The target is a Cro/C1-type HTH DNA-binding domain-containing protein from Sphingomonas.

Target sequence: MTAPLRPLPRLKQLAREINVTVPTLARVIGRSETYFRKRWNADTYLLDLPGEEIETLARFFGVPASELGG

Starting antibody Fv, numbered sequentially along each chain: VH: QVQLVESGGGLVKPGGSLRLSCAASGFTISDALMNWVRQAPGKGLEWVGRIKINTGSPTTDHAAPVKGRFAISRDDSENTLYLQMNSLKTEDTAVYYCTTKDNSYGGSAFLAFSVWGQGTMVTVSS VL: DIQMTQSPSSLSASVGDRVTITCRAGQSIFDLLNWYQQKPGKAPKLLIYAADELESGVPSRFSGSGSGTDFTLTISSLQREDFATYYCQQGVYLPSFGGGTKVEIK

Predicted structure:
């Protein structure tokens, strides 16, 4: 078995490394800040977003979607 | 007042090396995504590379033409960004700018370059 | 590596003219497109970020539009101080700039 995937911590790491924040990431996936901030602030390591939004974030950061749970 | 000042430019022969400095004031350089952008005389802007906001072992990205020849580092105690240029070529001749987003404004201007130095000229010629 | 195609490469215009500059990305960059103005011997100056957001202190005659791959910078009534070179820039993965548009006095 592989180690547990931690997509939300990974997303936060990617964002921190290039100094991007929730307003920009919400714009990237075409959603409201409120919608995205709820996922960002969730007490979980999972990233509760539709597959299309995960793919979009992965493309934005230049990483495989699998790193974000896609 | 946020300010960036480049220095260390000059004339160097092909194959030579040069280190550029970018002194930052008004903000802490380790909290910012710091970039180098260059502009050859009469030409457009070209992104050169960046150093990310990792305090332990910060990683860097470079444009393909300079990968392996240029290295970006910073000295957090001196609040200074560096560009080490090795194996210089005539096509590296340019004004070199350091630049970043001004975090003091807040808002959604990330990935934009709102703070620029005035540049330092590097001339690579025999 | 995202190619940015900017057009025209140069244009001539008179004070009072409406000027339109376009920028096309080789793949979607969402709305993460920035515009800069540069005068000779000076560093670039950020005008517009996120396709249509005006940077503080930039006159309202500047506006931006677009999303995905096609973006436009518009100067609604060109002023004497607007004769400069304009660049678009994306930062989706590794930053890249368009080739520039030189706006010259007619």
């Amino acid at each position: 078995m592989t180690a547990p995937l931690r997509p939300l911590p990974r997303l936060k790491q990617l964002a921190r490394e290039i100094n991007v924040t929730v307003p920009t990431l919400a714009r990237v996936i075409g959603r409201s800040e409120t919608y995205f901030r709820k996922r960002w602030n969730a007490d979980t390591y999972l990233l509760d977003l539709p597959g299309e939004e995960i793919e979009t974030l992965a493309r934005f950061f230049g990483v495989p979607a699998s790193e974000l749970g896609g | 007042q946020v300010q960036l000042v480049e220095s260390g430019g000059g004339l160097v022969k092909p194959g030579g090396s040069l280190r550029l400095s970018c002194a930052a004031s008004g903000f802490t350089i380790s909290d910012a995504l710091m970039n180098w952008v260059r502009q050859a005389p009469g030409k457009g802007l070209e992104w050169v590379g960046r150093i990310k906001i990792n305090t332990g072992s910060p990683t860097t990205d470079h444009a393909a033409p300079v990968k392996g020849r240029f290295a970006i580092s910073r000295d957090d105690s001196e609040n200074t960004l560096y560009l080490q240029m090795n194996s210089l070529k005539t096509e590296d001749t340019a004004v070199y700018y350091c630049t970043t987003k001004d975090n003091s404004y807040g808002g959604s201007a990330f990935l934009a370059f709102s703070v620029w130095g005035q540049g330092t000229m590097v001339t690579v010629s025999s | 590596d995202i190619q940015m195609t900017q057009s025209p490469s140069s244009l001539s215009a008179s004070v009072g003219d409406r000027v339109t500059i376009t920028c096309r990305a080789g793949q979607s960059i969402f709305d993460l497109l920035n515009w800069y103005q540069q005068k000779p011997g000076k560093a670039p100056k950020l005008l517009i970020y996120a396709a249509d957001e005006l940077e503080s202190g930039v006159p309202s005659r500047f506006s931006g539009s677009g999303s995905g791959t096609d973006f436009t910078l518009t100067i609604s009534s060109l002023q004497r101080e607007d004769f400069a070179t304009y660049y678009c820039q994306q930062g989706v993965y590794l930053p890249s700039f368009g080739g520039g548009t030189k706006v010259e006095i007619k």

All structures and outcomes here are computational predictions, not measurements.

## Candidate 1

With VH I53Y + N54I, predicted affinity is diminished versus the starting design, the initial reference. In that design's CDR-H2, VH Ile53 shares a backbone hydrogen bond with target Glu17 and rests against Asn19, while VH Asn54 also hydrogen-bonds to Glu17. Isoleucine lacks that polar side chain, but the candidate cannot be placed reliably, so the cause is uncertain.

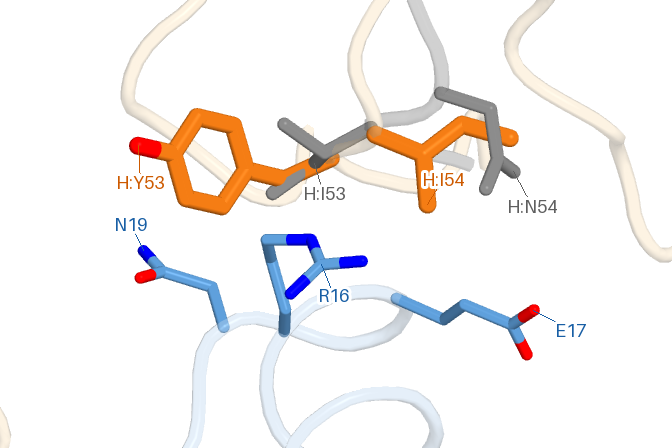
VH I53Y + N54I near target Arg16, Glu17 and Asn19, with old side chains gray, new ones orange and target residues blue. These views use one predicted model apiece and draw its polar contacts as dashes; the description keeps to bonds found in a majority of the models.

## Candidate 2

Checked in silico, VH I53L + Y105E + S108D looks like a large upgrade. In CDR-H3, VH Ser108 only grazes target Pro23 and Thr24. VH Asp108 lies against Val20, Thr21, Pro23 and Thr24, hydrogen-bonding to the backbone of both threonines and the Thr24 side chain. A target helix begins here, and its exposed backbone NH groups probably suit a carboxylate.

VH Leu53 keeps the backbone bond to Glu17 and reaches Arg16, while VH 105 makes no lasting contact as either residue. The individual contributions are not separated, and all three mutations enter the reference.

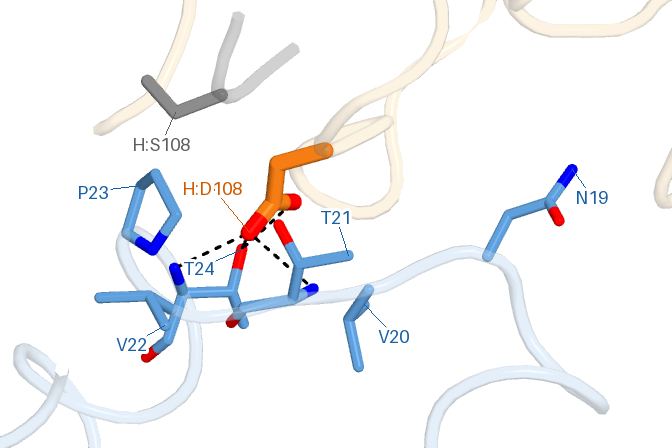
VH S108D beside target Asn19 through Thr24, with the old binder laid onto the new pose.

## Candidate 3

Set against the reference, the VH F110Q + L111A variant has far inferior predicted binding. VH Phe110 covers target Pro23, and VH Leu111 contacts Val20 and Phe60. Glutamine merely brushes Thr24, and alanine loses hold of the target. The loss of nonpolar surface from CDR-H3 is a likely cause.

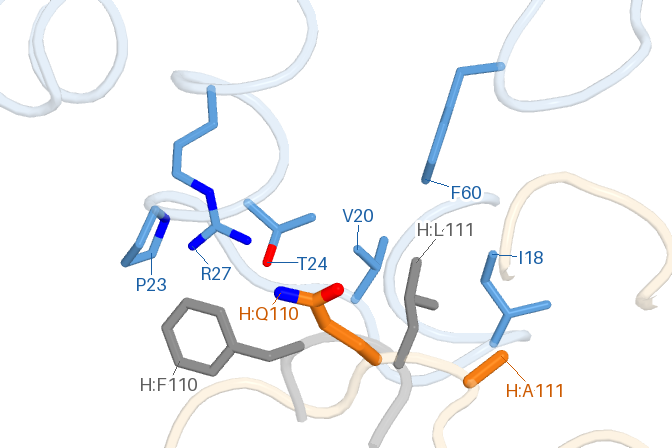
VH F110Q + L111A with target Val20, Pro23, Thr24 and Phe60.

## Candidate 4

For VH A32N + D108Q, modelled affinity falls sharply. VH 32 in CDR-H1 hardly reaches target Asn19 before or after. VH Gln108, longer and uncharged, retains none of the aspartate's contacts, and VH Ala109 loses its backbone bond to Asn19. This suggests that a neutral amide is a poor substitute at the start of the helix.

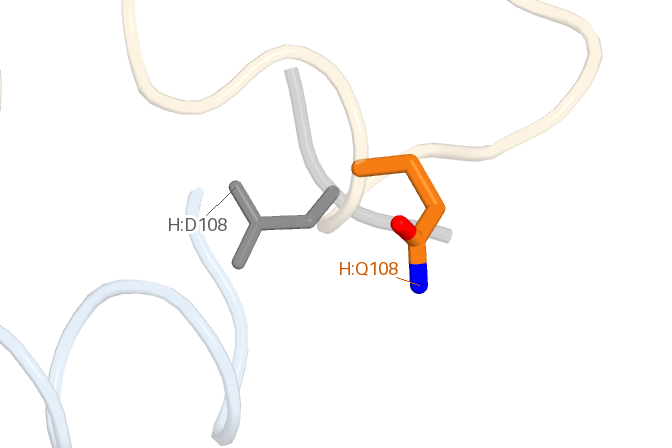
VH D108Q, with the old binder laid onto the new pose and no target residue close enough to draw.

## Candidate 5

In silico, VH A109T + VL D31T looks like an upgrade. VH Thr109 keeps alanine's contacts with target Asn19, and its hydroxyl adds a hydrogen bond to that residue's backbone. In CDR-L1, VL Asp31 lies against Arg27, which the threonine only skims. The added bond may explain the gain, although neither mutation is tested alone. Both are carried forward.

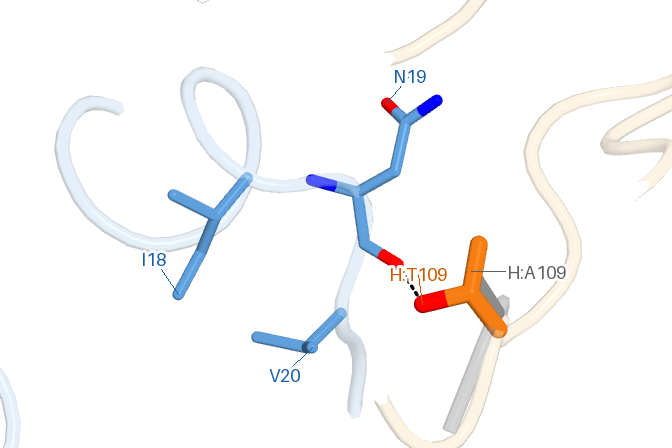
VH A109T beside target Ile18, Asn19 and Val20.

## Candidate 6

Against the updated reference, the VL V92F + Y93G variant shows superior predicted binding. In CDR-L3, VL Val92 touches only target Phe60, whereas phenylalanine spans Val28, Thr56 and Phe60, plausibly covering this largely nonpolar patch better. VL 93 has no stable contact before or after. Elsewhere, VL Phe30 reaches Ile29 and VH Phe110 gains a backbone bond to Thr24, while VH Thr109 loses one of its bonds to Asn19. The pair joins the reference.

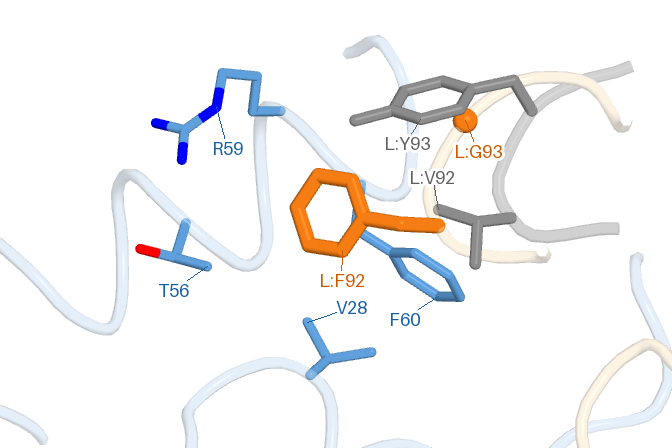
VL V92F + Y93G with target Val28, Thr56, Arg59 and Phe60.

## Candidate 7

With VH D108E + VL L32I, predicted affinity is essentially retained. VH Glu108 contacts the same four target residues as aspartate and still hydrogen-bonds to Thr21 and Thr24, suggesting that the carboxylate matters more than exact length. VL Ile32 preserves leucine's contact with Val28 and adds Arg27. The reference is unchanged.

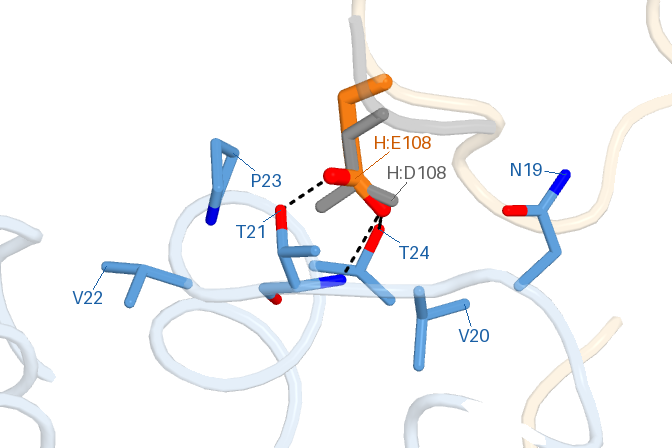
VH D108E beside target Val20, Thr21, Pro23 and Thr24.

## Candidate 8

Checked computationally, VH N103I + T109G + F110K looks like a major downgrade. VH Asn103 and VH Thr109 both lose their hydrogen bonds to target Asn19, as neither replacement has a polar side chain. VH Phe110 rests on Pro23, Thr24 and Arg27, but lysine finds no lasting partner, perhaps because Arg27 repels it. Any of these losses could contribute.

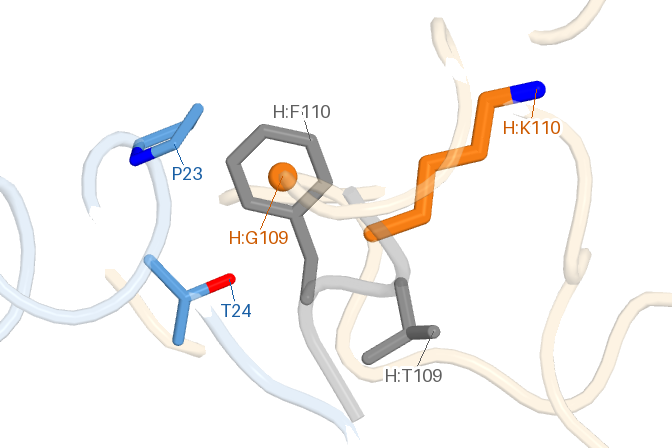
VH T109G + F110K near target Pro23 and Thr24, with the old binder laid onto the new pose.

## Candidate 9

The VH T109L + F110I + VL T31L variant is predicted to bind far more weakly than the reference. VH Leu109 still touches target Asn19 and gains a backbone bond to Thr24, but lacks the hydroxyl that bonded to Asn19. VH Ile110 keeps only Thr24 of the ring's three partners. VL Thr31, which hydrogen-bonds to Arg27 in the current reference, gives way to a purely nonpolar contact. Hydrophobicity alone appears insufficient at these sites.

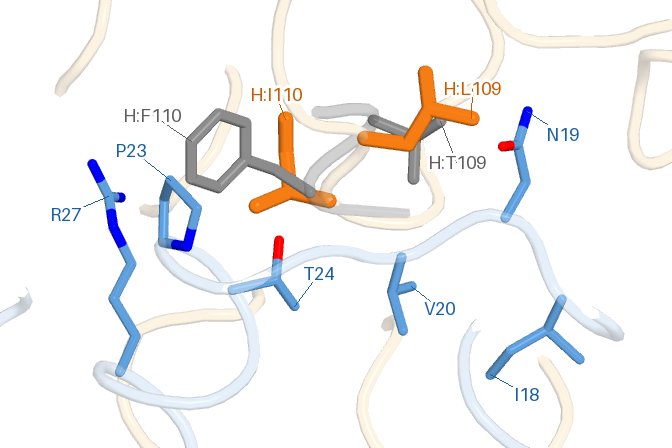
VH T109L + F110I with target Asn19, Pro23, Thr24 and Arg27.

## Candidate 10

For VH K52W + L53E, computed affinity is greatly diminished. In the reference, VH Lys52 lies against target Glu17 and Ile18, and VH Leu53 against Glu17 and Asn19. Removing a positive charge and adding a negative one beside Glu17 could be unfavorable, as could tryptophan's bulk. No dependable pose emerges to support either explanation.

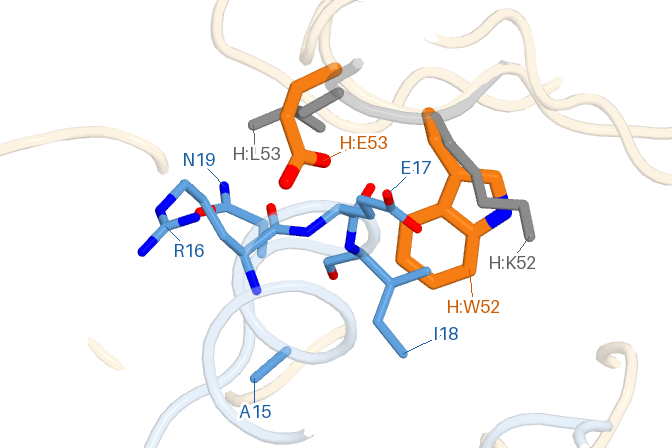
VH K52W + L53E near target Glu17, Ile18 and Asn19, with the variant laid onto the reference pose.

## Candidate 11

In silico, VH L33V + N54D looks like a wash. The shorter VH Val33 still reaches target Ile18. VH Asp54 gives up asparagine's contact with Glu17, and hydrogen bonds to Asn19 and Arg27 disappear elsewhere. The contacts do not explain why these losses are tolerated. The reference stands.

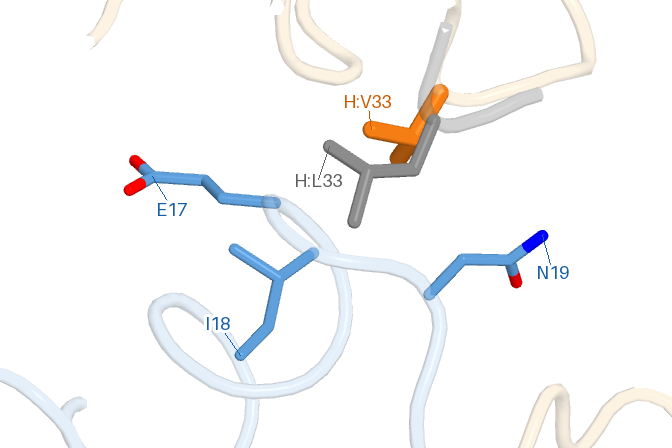
VH L33V beside target Glu17, Ile18 and Asn19.

## Candidate 12

Compared with the reference, the VH F110Q + VL G91I variant has inferior predicted binding. VH Gln110 only brushes target Pro23, Thr24 and Arg27 and loses the backbone bond to Thr24. VL 91 remains at the margin of Phe60 despite its added bulk. The missing ring is the likelier cause, although F110Q is again not isolated.

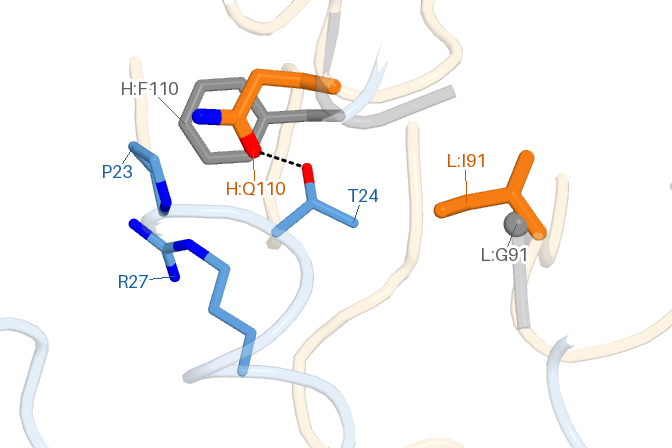
VH F110Q + VL G91I, with target Pro23, Thr24 and Arg27 drawn.

## Candidate 13

With VH D108S + VL F92S, predicted affinity drops steeply. Returning VH 108 to serine removes its network with target Thr21 and Thr24, and VH Thr109 also releases Asn19. VL Ser92 makes a backbone bond with Phe60 but no longer covers the Val28, Thr56 and Phe60 patch. Serine seems too small for either role, though the two effects cannot be separated.

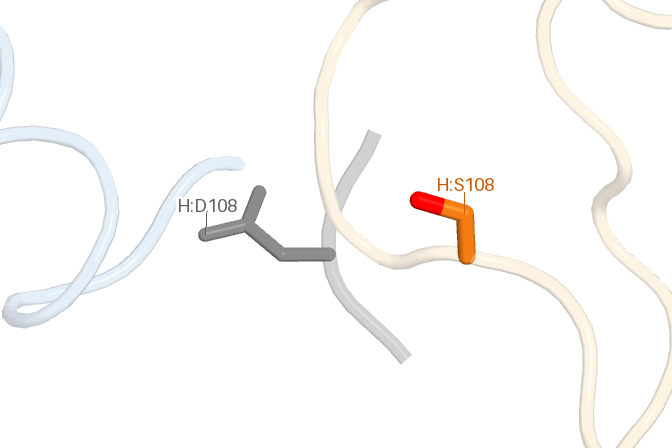
VH D108S, with the old binder laid onto the new pose and no target residue within drawing range.

## Candidate 14

As modelled, VH F110N + VL L32V + E53Q looks like a downgrade. VH Asn110 keeps the backbone bond to target Thr24 and hydrogen-bonds to Arg27, but lacks the ring's packing. VL Val32 scarcely reaches Val28, and neutralizing VL Glu53 in CDR-L2 removes its salt bridge with Arg27. VH Asp108 now pairs with Arg27 but loses its bond to the Thr21 backbone. The new polar contacts apparently do not compensate.

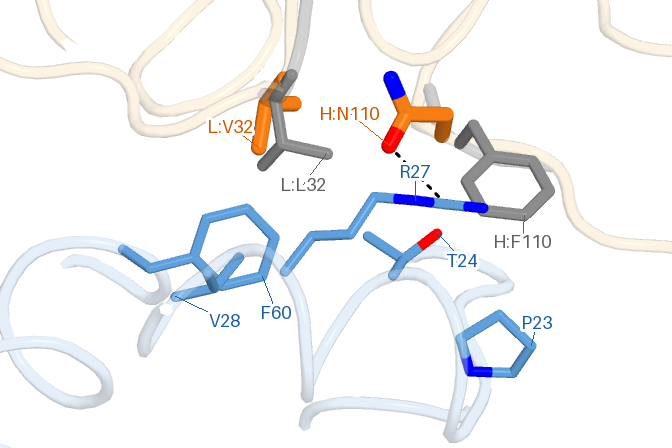
VH F110N + VL L32V with target Pro23, Thr24, Arg27 and Val28.

## Candidate 15

Set against the reference, the VL T31E + A50W variant shows inferior computed binding. VL Glu31 replaces a hydrogen bond to target Arg27 with a salt bridge. In CDR-L2, VL Trp50 contacts Pro23 and Arg27 but loses alanine's backbone bond to Arg27. VH Phe110 also loses Pro23 and its bond to Thr24, suggesting that the tryptophan crowds it.

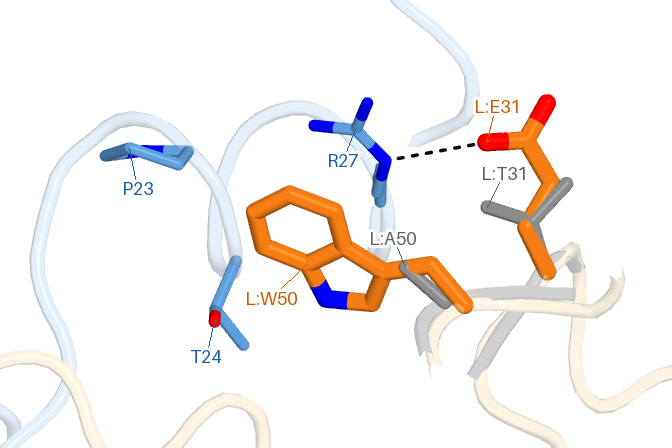
VL T31E + A50W with target Pro23, Thr24 and Arg27.

## Final design

The best design is candidate 6, which carries VH I53L + Y105E + S108D + A109T and VL D31T + V92F + Y93G. It is predicted to bind far better than the starting design, with a confidently modelled interface.

Final sequence: VH: QVQLVESGGGLVKPGGSLRLSCAASGFTISDALMNWVRQAPGKGLEWVGRIKLNTGSPTTDHAAPVKGRFAISRDDSENTLYLQMNSLKTEDTAVYYCTTKDNSEGGDTFLAFSVWGQGTMVTVSS VL: DIQMTQSPSSLSASVGDRVTITCRAGQSIFTLLNWYQQKPGKAPKLLIYAADELESGVPSRFSGSGSGTDFTLTISSLQREDFATYYCQQGFGLPSFGGGTKVEIK

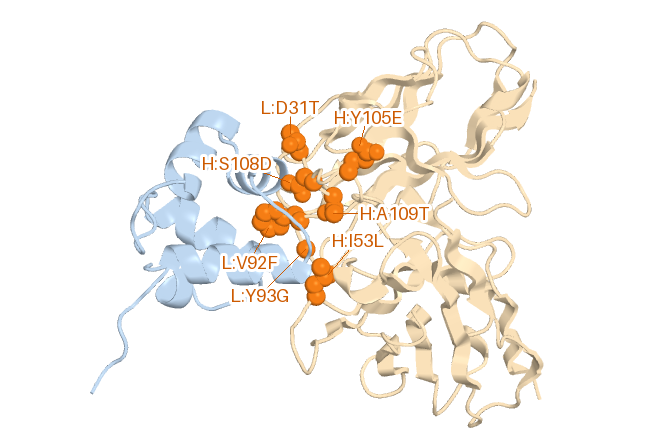
The final complex, with the target pale blue, the binder pale orange and side chains that differ from the start as orange spheres.

## What the target favors

The predictions favor a carboxylate at VH 108, aspartate or glutamate, where the target helix begins around Thr21 to Thr24. Beside it, they favor a phenylalanine at VH 110 over Pro23, Thr24 and Arg27, and hydrogen-bonding side chains at VH 103 and 109 for Asn19. The nonpolar surface of Val20, Val28 and Phe60 suits VH Leu111, VL Phe30, VL Phe92 and leucine or isoleucine at VL 32. Arg27 is well served by VL Thr31, VL Glu53 and the backbone of a small VL Ala50. At Glu17 and Ile18, VH Lys52 and Leu53 appear worth keeping, while VH 33 and 54 tolerate conservative changes.

The predictions argue against removing the VH 108 carboxylate, replacing VH Phe110, shrinking the nonpolar side chains, or adding bulk at VH 52, VH 53 or VL 50. An extra salt bridge to Arg27 does not appear to make up for disturbed packing. Because every candidate combines mutations, each single-position preference remains an inference.